User: My target is ClpS, the adapter protein that delivers substrates to the ATP-dependent Clp protease, and my binder is a nanobody.

Target sequence: MTERKHDDTGVEEGTGLATKTRPATKKPSLYRVLLLNDDYTPMEFVVEVLARIFRKSPEDAARIMLHVHQNGVGMCGVYTYEVAETKVAQVMDAARRAQHPLQCTMEKE

Starting nanobody: QLQLVESGGGLVQAGGSMRLSCAASRNVENFLVGWHRQAPGKQRELVAKILYDFTDYADSVKGRFTISRDNTKNTVYLQMNSLKVEDTAVYYCAAEGMFKGTEYWGQGTQVTVSS

The two are predicted to dock like this:
Amino acid sequence: MTERKHDDTGVEEGTGLATKTRPATKKPSLYRVLLLNDDYTPMEFVVEVLARIFRKSPEDAARIMLHVHQNGVGMCGVYTYEVAETKVAQVMDAARRAQHPLQCTMEKE
Amino acid sequence: QLQLVESGGGLVQAGGSMRLSCAASRNVENFLVGWHRQAPGKQRELVAKILYDFTDYADSVKGRFTISRDNTKNTVYLQMNSLKVEDTAVYYCAAEGMFKGTEYWGQGTQVTVSS
Repeated sequence: MTERKHDDTGVEEGTGLATKTRPATKKPSLYRVLLLNDDYTPMEFVVEVLARIFRKSPEDAARIMLHVHQNGVGMCGVYTYEVAETKVAQVMDAARRAQHPLQCTMEKE
Repeated sequence: QLQLVESGGGLVQAGGSMRLSCAASRNVENFLVGWHRQAPGKQRELVAKILYDFTDYADSVKGRFTISRDNTKNTVYLQMNSLKVEDTAVYYCAAEGMFKGTEYWGQGTQVTVSS
């Protein structure tokens, strides 16, 4: 991702004056997508989710599952807000359709 | 529905080597497969575990034991080098699924290290 810096001025509200302020250079906030451990979702389903939705290789899927097993939660990837939200929705929809209690969340990195 | 059969145990002199085999009745690539041991009068302890290429070992065996797998034979191995009398135990193969996973255990194989 290319970050953009600029010194352009902006208008601040809240003072009742039309003032120009320089916009801060910002990169988009990133969000971690997390899977939570449970004792009911079949392992094979989780492998399929990691491969299909997160495009993980079998080796990376195993690493993530081991982290979830050991720590209760594991990170599946880091994305912009909208992509992370889509990934979470895809996992939750897949789990609900298959009647599994798998939980997927996101948090700001 | 998953059966595990250990083999390769026996008597070996201290300083020697031995390889244990755990034959699985089907593919266990997605299982956390481990070797455990139980010495007389002691609790069972984890010795080594493998998931794909990820391995981990008990401190007491690091550098001496190596866990590996051959997926074409559905077999997990424990190569034991520089054996010590303290390694004498019944060695068990176990497979554990993550998330909803059933634990499967073999019947064990005896390893006796003589001085």

What is the site like?

Model: The modelled site on ClpS combines a largely polar loop, N37 to P42, with helices bearing hydrophobic residues such as M43, V46, M65 and L66 and polar or charged ones such as E59, R63, H69 and Q70. Numbering is sequential along each chain, with no antibody scheme. All structures and outcomes here are computed predictions, untested by experiment.

The starting nanobody, which cannot be placed reliably on ClpS, is the current lead. Each candidate is made from the current lead and replaces it only by ranking higher.

User: Is the L51E candidate worth synthesizing if I want tighter binding?

Model: No, it is predicted to bind worse. The mutation replaces a hydrophobic CDR2 side chain with a charged one. Neither version has a dependable pose, so contacts cannot explain the result.

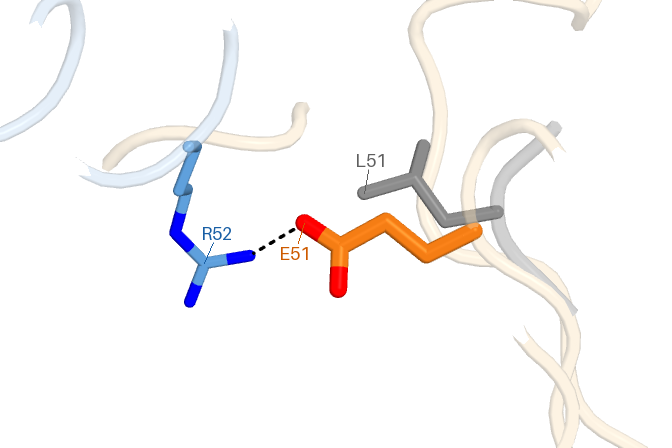
L51E near target R52, with the old binder overlaid on the new pose, the old side chain gray, the new one orange and target residues blue. Only one of the repeated predictions is pictured each time, with dashes for its possible hydrogen bonds; the discussion ignores those that don't recur across predictions.

User: Does K100H strengthen binding?

Model: No, predicted binding gets weaker. A long, positive lysine in CDR3 becomes a shorter, mostly neutral ring, and the nanobody's placement stays uncertain.

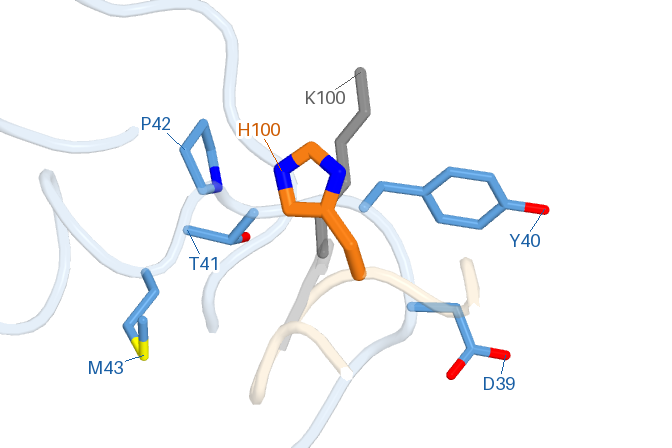
K100H beside target D39, Y40, T41, P42 and M43.

User: If the binder carried N30K, would binding get stronger?

Model: No, it is expected to weaken instead. A small amide in CDR1 gives way to a long, charged chain, with no trustworthy pose to show why that hurts.

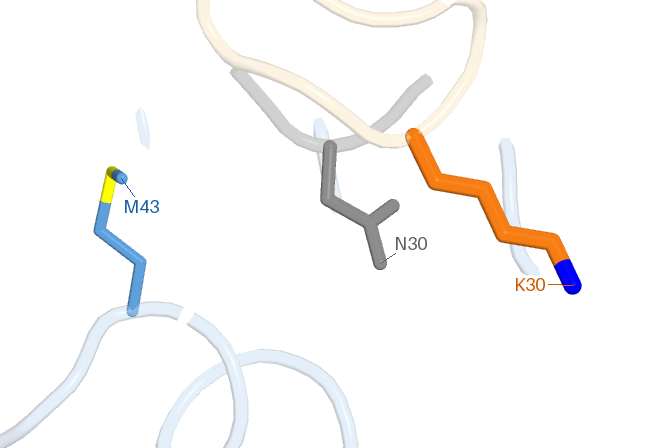
N30K next to target M43.

User: Does K100P make this a better binder?

Model: No, a worse one by prediction. Proline removes the charge and the backbone NH and restricts CDR3's shape, but with the docking unresolved, the cause is open.

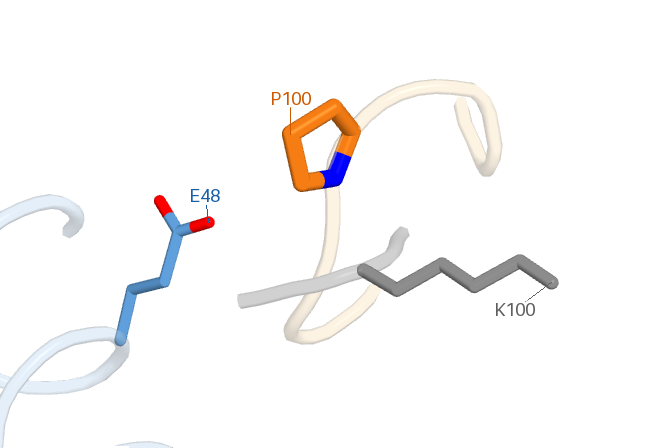
K100P near target E48, with the old binder overlaid on the new pose.

User: Which direction does binding move with K100Y?

Model: Downward, as modelled. Putting an aromatic ring and hydroxyl in place of the CDR3 lysine still yields no definite binding arrangement.

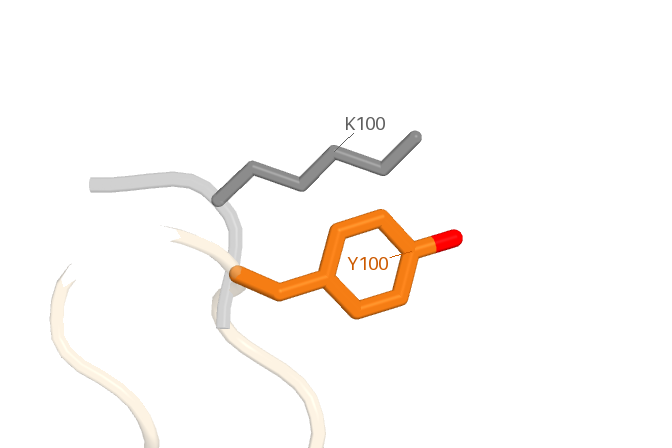
K100Y with the old binder overlaid on the new pose and no target residue close enough to draw.

User: What is the expected effect of M98I?

Model: It is expected to diminish binding. Isoleucine keeps this CDR3 position hydrophobic but is shorter and branched. There are no reliable contacts to compare.

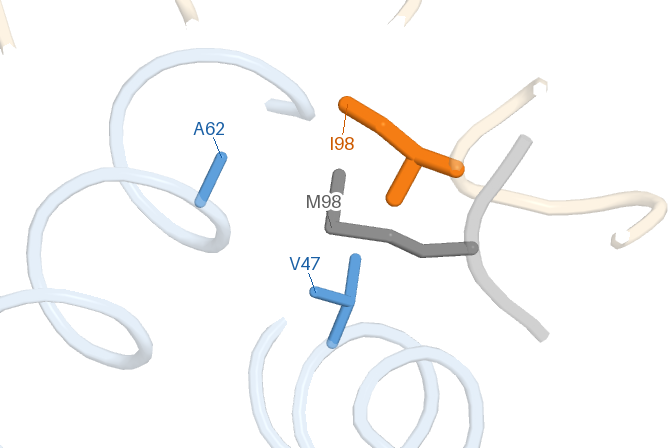
M98I near target V47 and A62, with the old binder overlaid on the new pose.

User: Is K100F worth making for tighter binding?

Model: No, its computed binding is worse. Phenylalanine puts a nonpolar ring in CDR3 and, like tyrosine, leaves the pose unsettled. The starting nanobody remains the current lead.

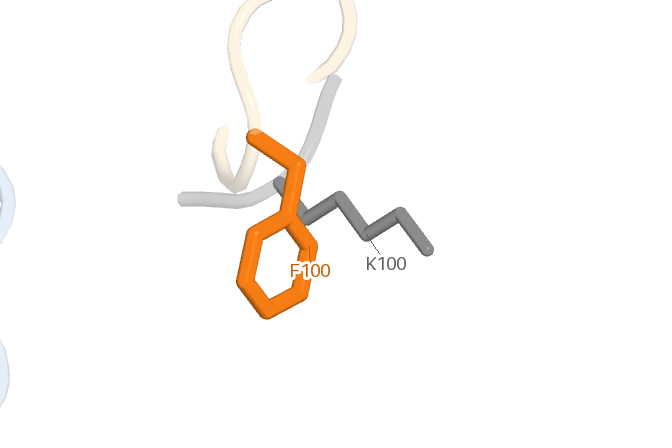
K100F with the old binder overlaid on the new pose and no target residue within drawing range.

User: Does F54L strengthen binding to ClpS?

Model: Yes, predicted binding is far stronger, and this candidate becomes the current lead. The nanobody now has a credible pose, with L54 in CDR2 resting against target R63. Leucine may suit the hydrocarbon stretch of that arginine's side chain. Phenylalanine had no dependable contacts, however, so this alone does not explain so large a gain.

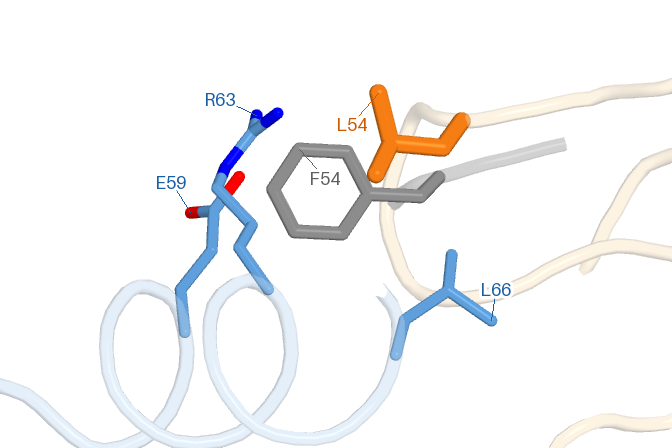
F54L among target E59, R63 and L66.

User: With L54 carried forward, would K100R make binding stronger?

Model: No, it is predicted to weaken sharply. Binder K100 lies against target D39, Y40 and T41, and its backbone hydrogen-bonds to that of T41. Arginine keeps the bond and the D39 and Y40 contacts, but leans on target P42 in place of T41. Positive charge alone is apparently insufficient, though this modest shift hardly accounts for the size of the loss.

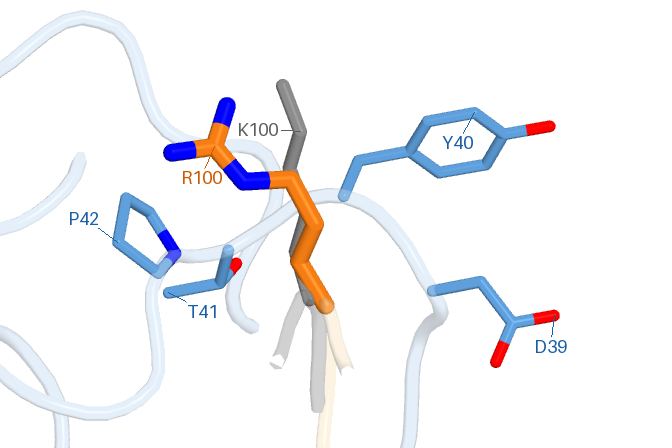
K100R beside target D39, Y40, T41 and P42.

User: Does F99M make the nanobody a better binder?

Model: No, a far worse one in the model. F99 in CDR3 nestles among target N37, D38, T41, V46, M65, V68 and L102, between the loop and the helices. With methionine, the pose becomes uncertain. The pocket probably needs a broad, rigid ring that a flexible hydrophobic chain cannot imitate.

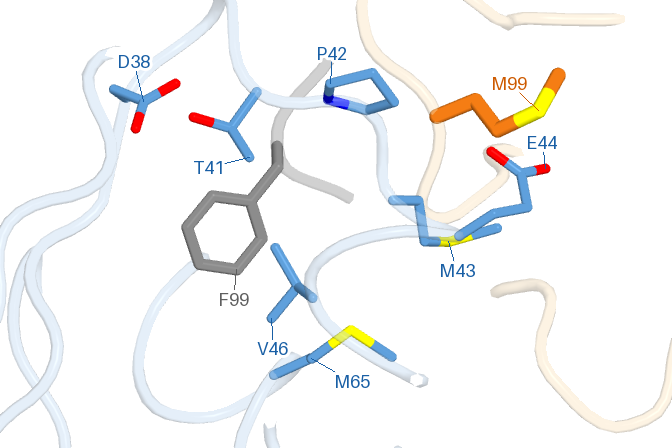
F99M overlaid on the earlier pose, near target D38, T41, V46 and M65.

User: Which way does binding move with E96I?

Model: Steeply downward, according to the prediction. E96 in CDR3 hydrogen-bonds to target H69. Isoleucine's side chain cannot do so, and the candidate has no reliable placement, suggesting that this polar link helps position the nanobody.

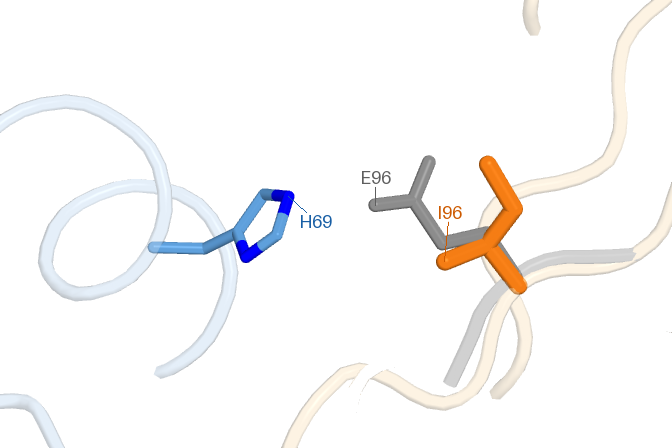
E96I overlaid on the earlier pose, beside target H69.

User: In short, what should I expect from N30G?

Model: It is expected to diminish binding greatly. N30 in CDR1 sits against target M43, whereas the glycine candidate finds no clear pose. Glycine removes the side chain and loosens the backbone, and either could contribute.

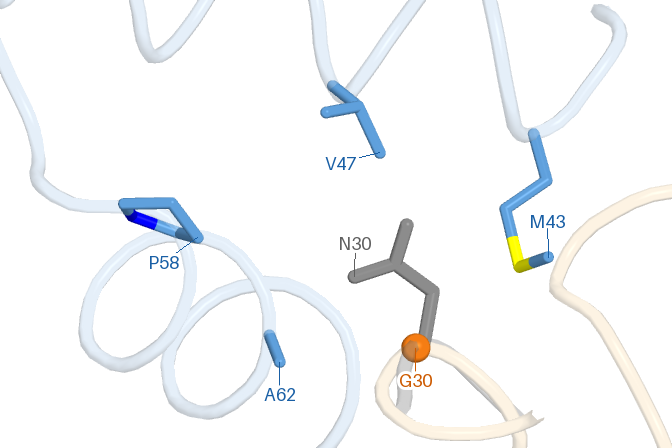
N30G overlaid on the earlier pose, near target M43, V47, P58 and A62.

User: Is M98V worth synthesizing for higher affinity?

Model: No, it is predicted to bind far worse. M98 in CDR3 stretches across target M43, M65, L66 and H69; with valine, the docking is no longer dependable. Valine and the earlier isoleucine are both shorter and branch near the backbone, so methionine's reach and flexibility may be what this surface requires.

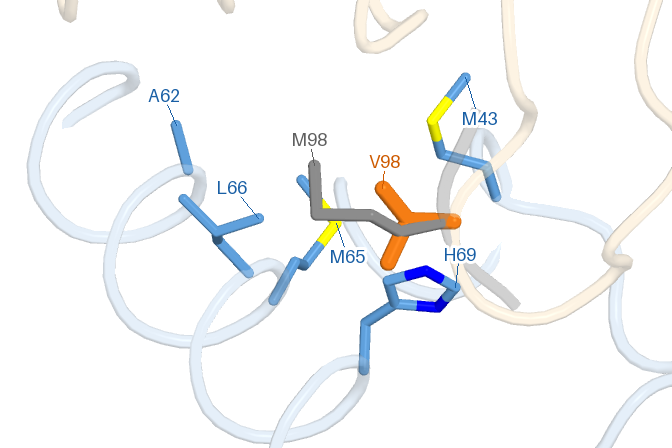
M98V among target M43, A62, M65, L66 and H69.

User: Does Y52T strengthen the interaction?

Model: No, modelled binding gets much weaker. Y52 in CDR2 lies against target E59 and A62, and the threonine candidate cannot be placed with confidence. Threonine retains a hydroxyl but probably lacks the ring's reach and surface for covering this helix.

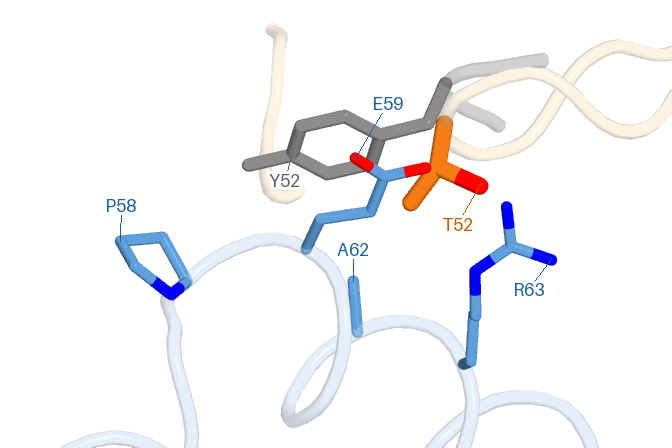
Y52T overlaid on the earlier pose, near target P58, E59, A62 and R63.

User: If the nanobody carried F99R, would it bind more strongly?

Model: No, computed binding falls a long way. The ring that sat against target V46, M65, V68 and L102 is gone, as is any settled pose. Burying a charge there would probably be costly, despite target D38 nearby. Since uncharged methionine also fares badly, shape seems to matter too.

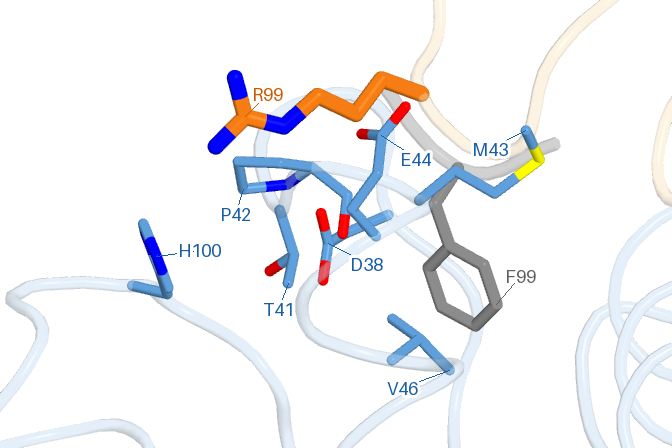
F99R overlaid on the earlier pose, near target D38, T41, M43, E44 and V46.

User: Does L54Y make this a better binder?

Model: Yes, it is predicted to, and this candidate becomes the current lead. Where leucine touched target R63, tyrosine rests on target L66 and hydrogen-bonds to Q70. Elsewhere, binder N30 gains contact with target M65, and binder K100 adds a hydrogen bond between its backbone and that of target M43.

Tyrosine is essentially the original phenylalanine plus a hydroxyl, so ring size is unlikely to have been the starting problem. The hydroxyl plausibly gives the ring a polar anchor, though the contacts gained elsewhere may also help.

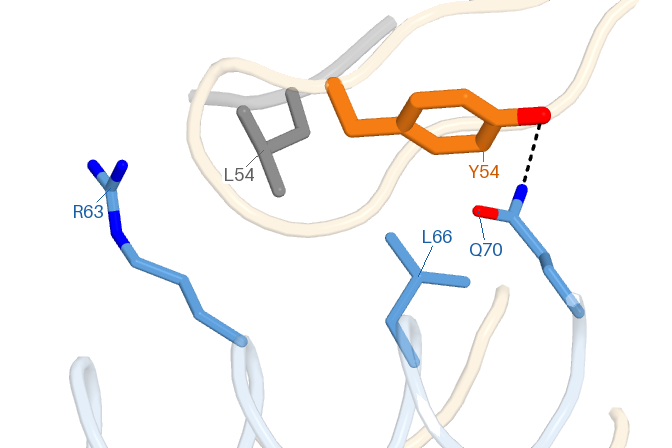
L54Y among target R63, L66 and Q70.

User: With Y54 in place, which direction does binding move with F99M?

Model: Far downward in the prediction. Binder F99 still occupies the pocket that includes target V46, M65, V68 and L102, and methionine again leaves the pose in doubt. The CDR2 tyrosine apparently cannot compensate for losing this ring.

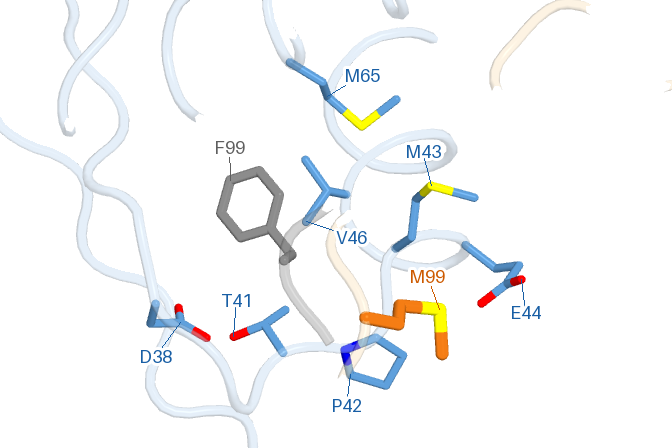
F99M overlaid on the earlier pose, beside target D38, T41, M43, V46 and M65.

User: What is the expected effect of N30G on this lead?

Model: A large drop in binding is expected. Binder N30 now touches both target M43 and M65, and glycine once more gives no reliable placement. The same result with either L54 or Y54 suggests that CDR1 needs the asparagine's packing or its more restrained backbone.

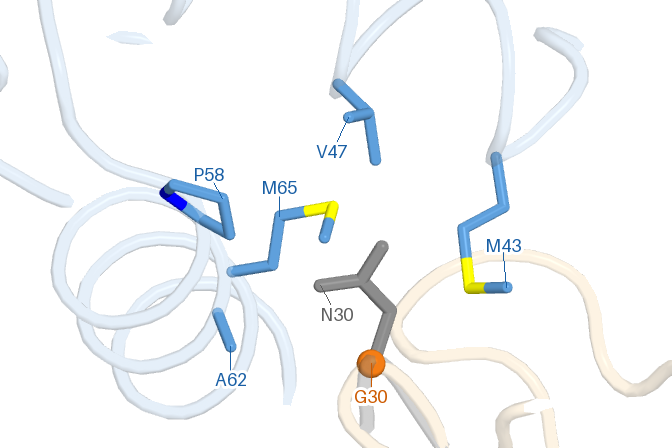
N30G overlaid on the earlier pose, near target M43, V47, P58, A62 and M65.

User: Would E96Y be worth making for tighter binding?

Model: No, predicted binding is far worse. The mutation removes the glutamate that hydrogen-bonds to target H69, and no convincing pose remains. Tyrosine can form hydrogen bonds, yet it fares badly like isoleucine, so the carboxylate's charge or geometry may be what counts.

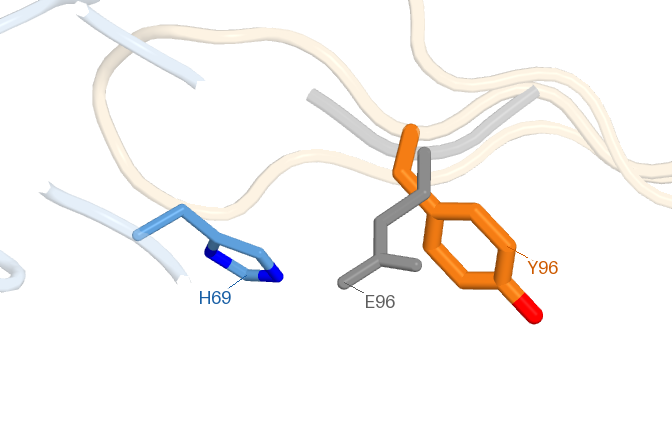
E96Y overlaid on the earlier pose, beside target H69.

User: Which design is best overall, and what does ClpS want from a binder?

Model: The best is the L54Y candidate, whose only net change from the start is F54Y, reached through leucine. Its predicted binding is far better than the starting nanobody's, although the modelled interface is only moderately confident.

Final sequence: QLQLVESGGGLVQAGGSMRLSCAASRNVENFLVGWHRQAPGKQRELVAKILYDYTDYADSVKGRFTISRDNTKNTVYLQMNSLKVEDTAVYYCAAEGMFKGTEYWGQGTQVTVSS

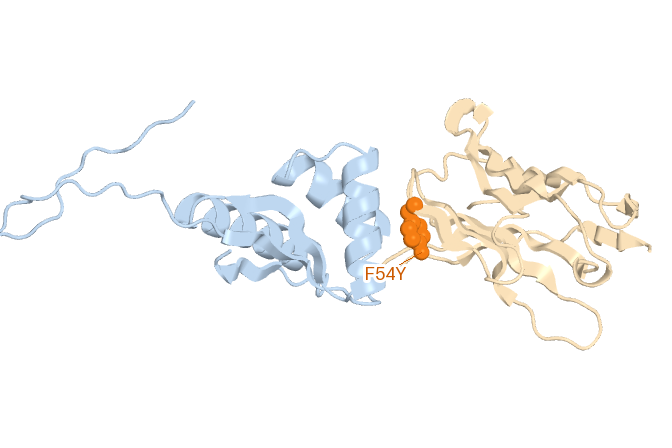
The whole final complex, with ClpS pale blue, the nanobody pale orange and its changed side chain, Y54, as orange spheres.

The predictions favor an interface centered on the binder's CDR3. They call for a phenylalanine ring at 99 in the pocket between loop and helices, a long, flexible methionine at 98 across the adjoining surface, and glutamate at 96 to hydrogen-bond with target H69. Lysine at 100 follows the target loop, with backbone bonds to T41 and M43, and outranks every replacement tried.

In CDR2, they favor tyrosine at 54, reaching target L66 and Q70, and tyrosine at 52 against target E59 and A62. Binder L51 adds hydrophobic contact with target A62 and L66. Binder D53 forms a salt bridge with target R63 but lies near the like-charged target E59; it was never varied, so its net value is unknown. In CDR1, asparagine is preferred at 30, against target M43 and M65. Binder F31 and L32, also never varied, touch target M43 and L66 respectively.

The predictions argue against losing the rings at 52 and 99, short branched residues at 98, isoleucine or tyrosine at 96, glutamate at 51, glycine or lysine at 30, and proline, aromatics or even arginine at 100. They favor closely fitted hydrophobic side chains at the center, with hydrogen-bonding partners around them.